Fitting a minibinder to an Xre/MbcA/ParS-like antitoxin domain

Our target is an antitoxin Xre/MbcA/ParS-like toxin-binding domain-containing protein from Micrococcaceae, possibly just one domain of it: MEQLQEANAEEPALSATTVFASLAELRDAPGYSPKAIAERLINSLGSDAAAPLLGVSAGLLDRWASGQDAPNADGRLQLADLDALVGHLHSAFTPAQAMIWMCSPNVQLGSRPIDVYRTQGSAPVIGAIRAHVREDIAQSEGPDVSG

We start from this 65-residue minibinder: SETRREYLRRLGRQLLRILRAYPERFDQDITEEEFLEIVDEIAEEYSSEEVEEMFFSVLAFVRSQ

Computed backbone of the complex, before any changes:
Amino acid sequence: MEQLQEANAEEPALSATTVFASLAELRDAPGYSPKAIAERLINSLGSDAAAPLLGVSAGLLDRWASGQDAPNADGRLQLADLDALVGHLHSAFTPAQAMIWMCSPNVQLGSRPIDVYRTQGSAPVIGAIRAHVREDIAQSEGPDVSG
Amino acid sequence: SETRREYLRRLGRQLLRILRAYPERFDQDITEEEFLEIVDEIAEEYSSEEVEEMFFSVLAFVRSQ
Repeated sequence: MEQLQEANAEEPALSATTVFASLAELRDAPGYSPKAIAERLINSLGSDAAAPLLGVSAGLLDRWASGQDAPNADGRLQLADLDALVGHLHSAFTPAQAMIWMCSPNVQLGSRPIDVYRTQGSAPVIGAIRAHVREDIAQSEGPDVSG
Repeated sequence: SETRREYLRRLGRQLLRILRAYPERFDQDITEEEFLEIVDEIAEEYSSEEVEEMFFSVLAFVRSQ
């Protein structure tokens, strides 16, 4: 008796509402910390490399990292976007390899990843990193434990 | 001289751009217009500071493995 296979075509308009409702239940999840992100980005890239990607001076970034200043909502979103990129880079590359990869023309992106990041943000660049990681997994397939 | 609604929609647009980097955690079917309509609805019930905190809670969730 399979009576639940009929699809209802009325779900798409409410998916984001469902996401926000679910996230209200996750209020206790660990919060985003702009100070910790700023510290991490300085440690990973240095203030001189990170600050232009954030659209701020190195001095302001240093004050965010020390807690002497707090970013507004725009700054918090920029920190999160760059942190997402750096996190994916470091999961796939050493820091030196990440720098080379970001500055080298990329066939999937059609230009250097750093130039794509500057104009389009982290999402397309993270997509290219994920494609690189999947190619590595496919080449050196280890034991598949998902079974 | 940006209005409150323009401000929250601009932040929402930026948030959505980030969320699209996390397809395993965030439904990719929603359009930008649909997402911003939900932002407008939330903005009628909550203060700007509360809406911003909801945005950052969503962001923290998708970034937590």

The site has a largely hydrophobic middle, formed by the target's F20, L23, Y32, A73 and L77, with charged residues such as D74, R76, D83 and R130 around it. The binder meets it with three helices. All the structures here are computed, and so are the effects on binding, none of which is measured. Each trial modifies the best design so far, the incumbent.

We begin with E52M/V58W/R63H, in the binder's third helix. E52 grazes the target's A73, V58 rests against its F20 and L23, and R63 forms a salt bridge with its D83 while lying near its like-charged R40. Should these swaps be adopted, the target is predicted to be held more weakly. No reliable binding arrangement emerges. Tryptophan may be too bulky for valine's place, but we cannot single it out.

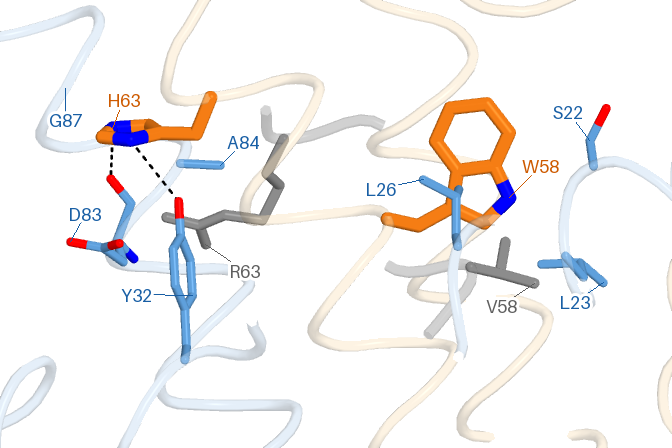
R63H and V58W near the target's L23, L26, Y32 and D83, with old side chains in gray, new ones in orange and target residues in blue. Dashes in these pictures mark polar contacts in a single prediction; the text goes by what most predictions agree on, which may be fewer bonds.

Next comes F55M/F56H. The binder's F55 touches the target's F20, while F56 sits among the target's Y32, A73, R76 and L77. What this variant does to predicted binding, relative to the incumbent, is reduce it sharply. Its placement is uncertain, perhaps because two large hydrophobic rings give way to a flexible chain and a smaller, polar ring.

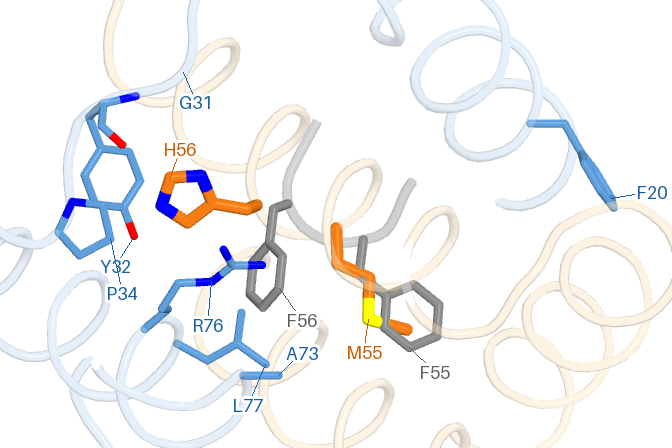
F56H and F55M, with the target's F20, Y32, R76 and L77.

Now take I42F/L59Y/R63L. I42, in the second helix, leans on the target's F20, L59 meets its A80, and R63 pairs with its D83. The predicted outcome is a loss of affinity. We get no dependable complex to inspect, though the two added rings could be crowding the interface.

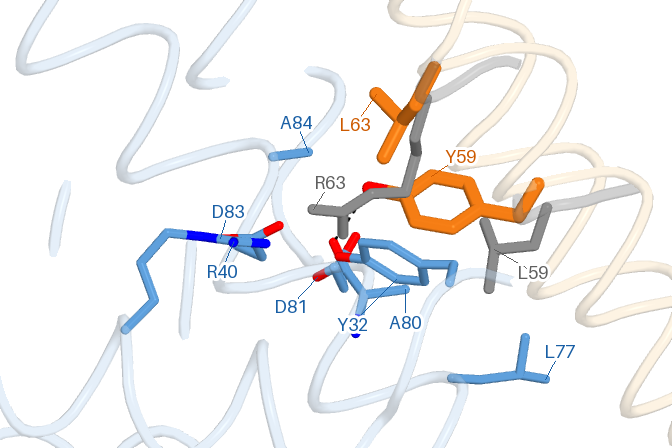
L59Y and R63L near the target's Y32, A80 and D83.

The following trial is E52V alone, at that glancing contact with the target's A73. Should it be adopted, we expect the target to be held about equally tightly. Valine settles against A73, and the binder's R63 picks up the target's Y32, to no clear benefit. This position seems peripheral, and the incumbent stays.

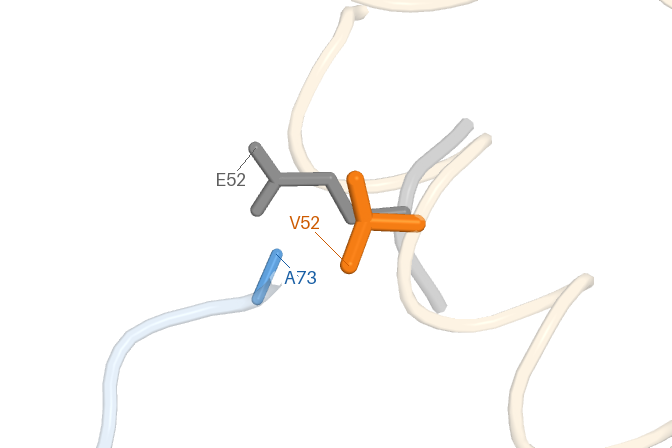
E52V beside the target's A73.

With R25Y/D27P we move to the loop after the binder's first helix. R25 has no lasting contact with the target, and D27 only brushes the target's S15. What the pair does to predicted binding is improve it, and this becomes the incumbent. Tyrosine still finds no steady partner and proline still only brushes S15, so the contacts do not explain the gain. Proline might stiffen the loop, but neither swap is tested alone.

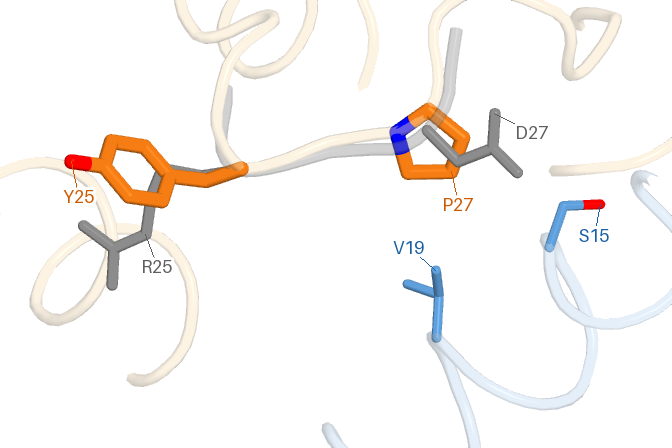
D27P and R25Y, with the target's S15 and V19.

Consider F56L, where the incumbent's ring lies against the target's A73, R76 and L77. The predicted outcome is a large loss of affinity, with no trustworthy placement of the binder. Because this is a single swap, we can infer that hydrophobicity alone is insufficient here. A shorter, branched side chain probably cannot cover the same surface.

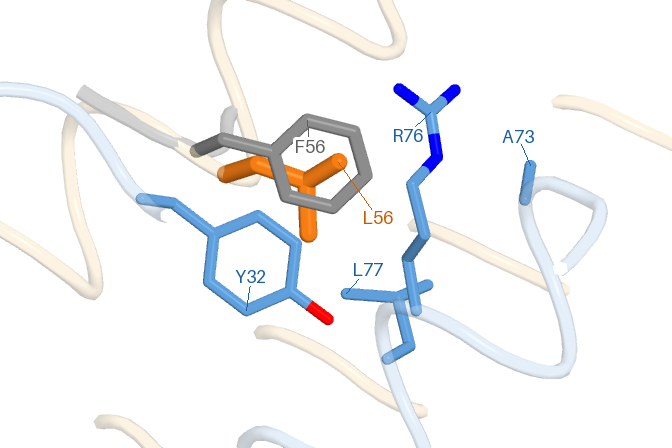
F56L among the target's Y32, A73, R76 and L77.

Now R63A, near the end of the third helix. In the incumbent, this arginine touches the target's Y32 and makes the salt bridge with its D83. Should the swap be adopted, the target is predicted to be held much more tightly, so we carry it forward. Alanine keeps the Y32 contact and gives up the bridge. Perhaps a small, helix-friendly residue fits more easily than a long, charged one, especially with the target's R40 nearby. Histidine and leucine appeared here in losing variants, but alongside other swaps, so their own effects are unknown.

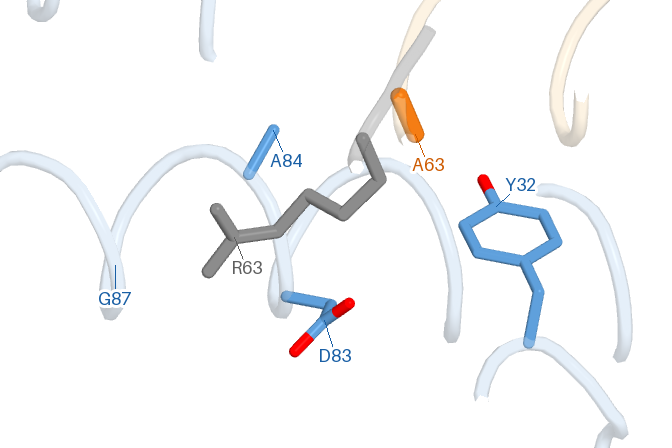
R63A near the target's Y32, D83 and A84.

Our next trial is L11F/D29A/E53M. L11, in the first helix, nestles against the target's A73, D74 and L77. D29 is a loop residue with no regular partner, and E53 forms a salt bridge with the target's R76. What this variant does to predicted binding is reduce it greatly. The complex is too uncertain to read, leaving crowding at position 11 and the missing acid at 53 as plausible causes.

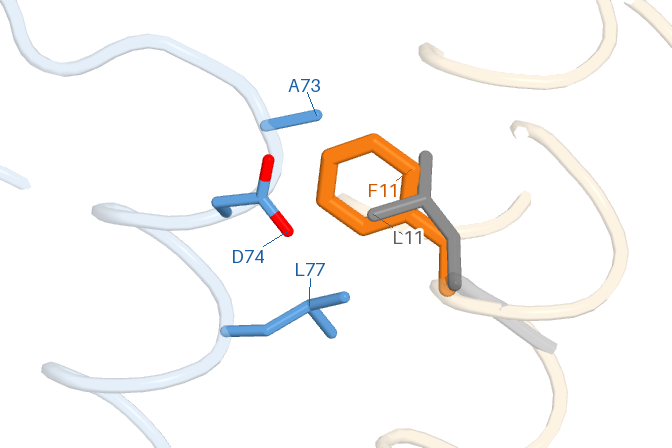
L11F, laid onto the earlier design's pose, with the target's A73, D74 and L77.

In R17H/P23Y/F35V, the binder's R17 skims the target's T119, Q120 and A123, its P23 rests on the target's R130, and its F35 meets the target's F20. The predicted outcome is a steep loss of affinity, without a convincing bound arrangement. Valine may leave F20 less covered, or the loop may need its proline. This trial cannot separate those possibilities.

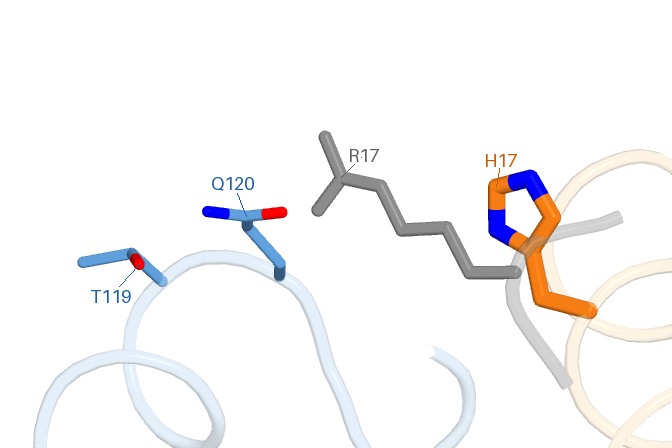
R17H near the target's T119 and Q120.

We turn to M54Y/F56Q. M54 lies against the target's F20 and A24, and F56 against its A73, R76 and L77. Should these swaps be adopted, we expect the target to be held far more weakly. No credible placement results. Polar glutamine seems a poor substitute for a phenyl ring, though the bulkier tyrosine at 54 may contribute too.

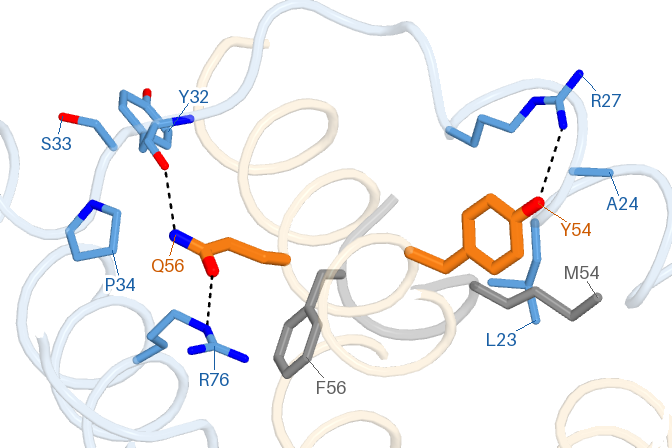
F56Q and M54Y, with the target's L23, A24, Y32 and R76.

Then there is M54P, replacing that same methionine beside the target's F20 and A24. What it does to predicted binding is reduce it heavily, and the binder's position becomes uncertain. Proline cannot donate a backbone hydrogen bond, so it likely distorts the third helix as well as removing methionine's reach.

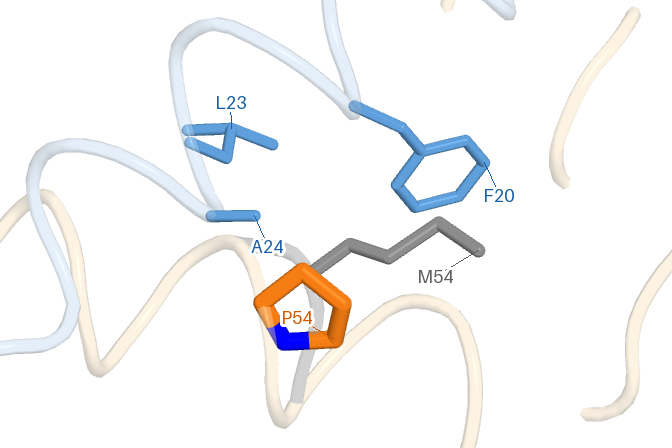
M54P beside the target's F20, L23 and A24.

Q14R/I42L/F61Y changes one residue in each helix. Q14 touches the target's L77, I42 its T17 and F20, and F61 its L23 and L26. The predicted outcome is a gain of affinity, giving us a new incumbent. R14 keeps the L77 contact, forms a salt bridge with the target's D74, and hydrogen-bonds to the D74 backbone and to Q78. L42 retains F20 but drops T17, and Y61 keeps the same neighbours. Arginine's long stem and charged tip suit this border between hydrophobic and acidic surface, making it the likeliest contributor, though it is not isolated.

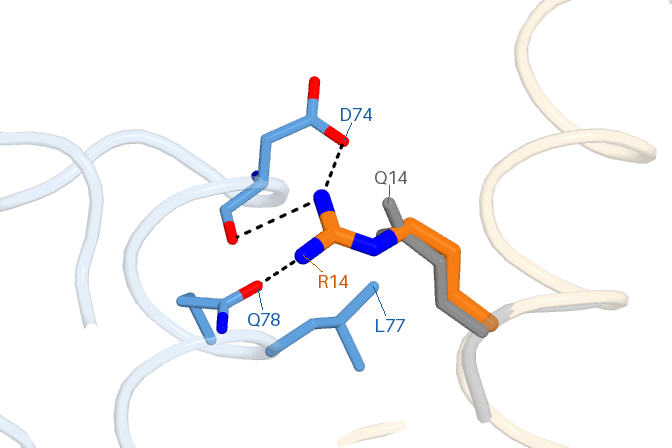
Q14R with the target's D74, L77 and Q78.

Now look at I18S/Y22R/F35L. I18 sits against the target's L77 and D81, Y22 against its A84, and F35 against its F20. Should these swaps be adopted, the target is predicted to be held much more weakly. S18 hydrogen-bonds to D81 but leaves L77, R22 meets the target's H88 and approaches its like-charged R130, and L35 still reaches F20. The binder shifts: the salt bridge to the target's R76 passes from E53 to E52, F56 gains the target's I37 and A80, and L59 and A63 lose its Y32. Lost hydrophobic contact and charge repulsion probably outweigh the additions.

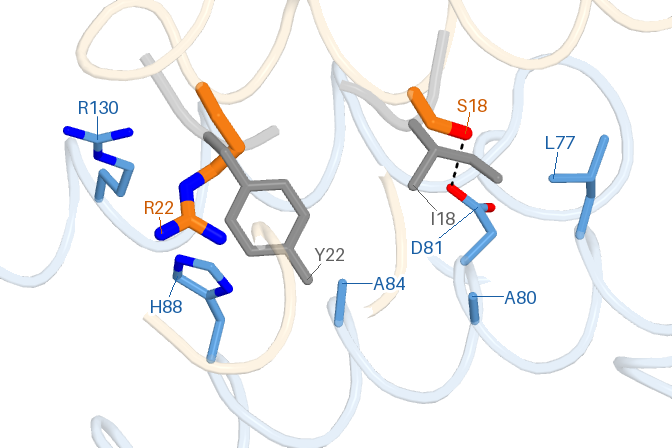
I18S and Y22R near the target's L77, D81, H88 and R130.

With Y22L/F56Y, we change the loop residue on the target's A84 and the ring on its A73, R76 and L77. What the pair does to predicted binding is reduce it markedly, leaving no reliable complex. Tyrosine's hydroxyl may be hard to accommodate at 56, but the leucine at 22 could also be responsible.

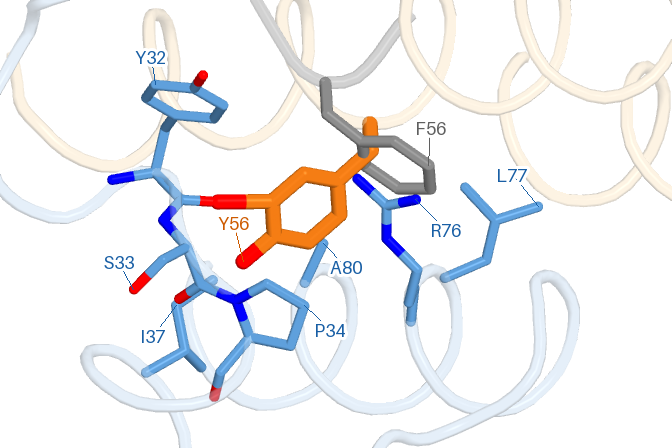
F56Y among the target's Y32, I37, R76, L77 and A80.

F56M alters that ring on the target's A73, R76 and L77 by itself. The predicted outcome is a loss of affinity, milder than with leucine. Methionine reaches the same neighbours, but the binder shifts, and its Y22 and P23 lose the target's A84 and R130. Phenylalanine's particular shape may therefore help position the whole binder.

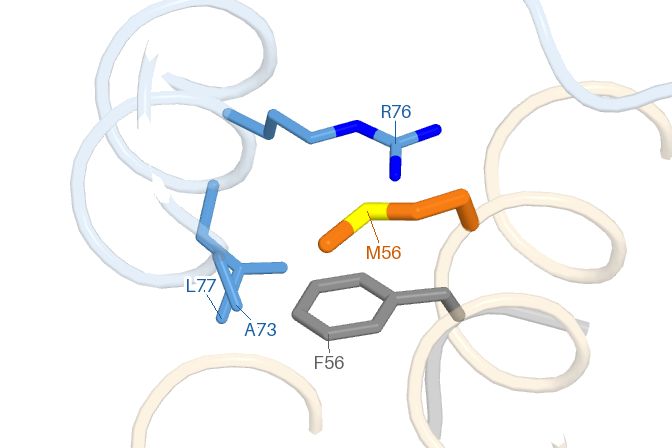
F56M with the target's A73, R76 and L77.

We come to R14M/I18L/F56L. R14 engages the target's D74, L77 and Q78, I18 its L77 and D81, and F56 its A73, R76 and L77. Should these swaps be adopted, we expect the target to be held far more weakly. There is no dependable arrangement to examine. Methionine cannot reproduce arginine's polar bonds, but F56L was already very costly alone, so we learn little about the other swaps.

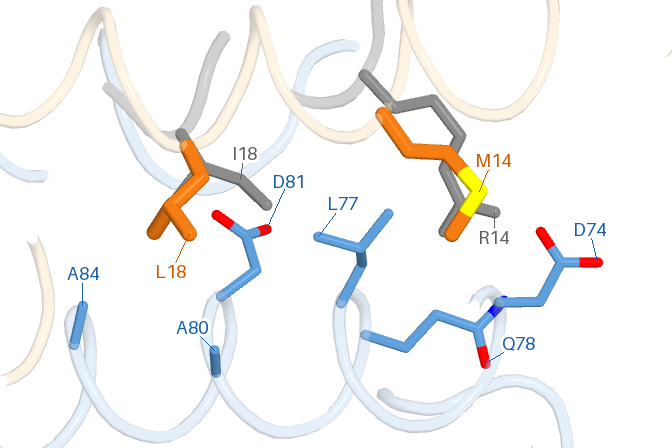
R14M and I18L near the target's D74, L77, Q78 and D81.

The best design overall carries R25Y/D27P, R63A and Q14R/I42L/F61Y. It has a confidently modelled interface and is predicted to bind far better than the starting design.

Here is its sequence: SETRREYLRRLGRRLLRILRAYPEYFPQDITEEEFLEIVDELAEEYSSEEVEEMFFSVLAYVASQ

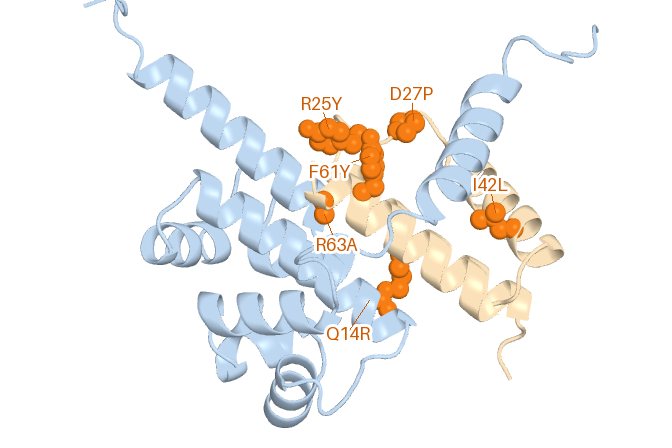
The final complex, with the target in pale blue, the binder in pale orange and the side chains that differ from the start as orange spheres.

So what does this target want? The predictions favor hydrophobic cover for its F20, supplied by the binder's L15, F35, I38, L42, M54, F55 and V58, and for its L77, supplied by L11, L15, I18 and F56. The clearest preferences are phenylalanine at binder position 56, where every replacement appears in a poorer design, and a small residue at 63, beside the target's Y32.

Around that core, the favored design uses complementary charges: R10 and R14 for the target's D74, E53 for its R76, and E24 for its R130. It also has an aromatic ring at 61 against the target's L23 and L26, while position 52 tolerates either glutamate or valine. The predictions argue against proline at 54 and, less firmly because the swaps came in groups, against extra bulk at 11, 58 or 59, a small polar residue at 18, and a positive charge at 22. And as position 63 suggests, a salt bridge is not always worth keeping.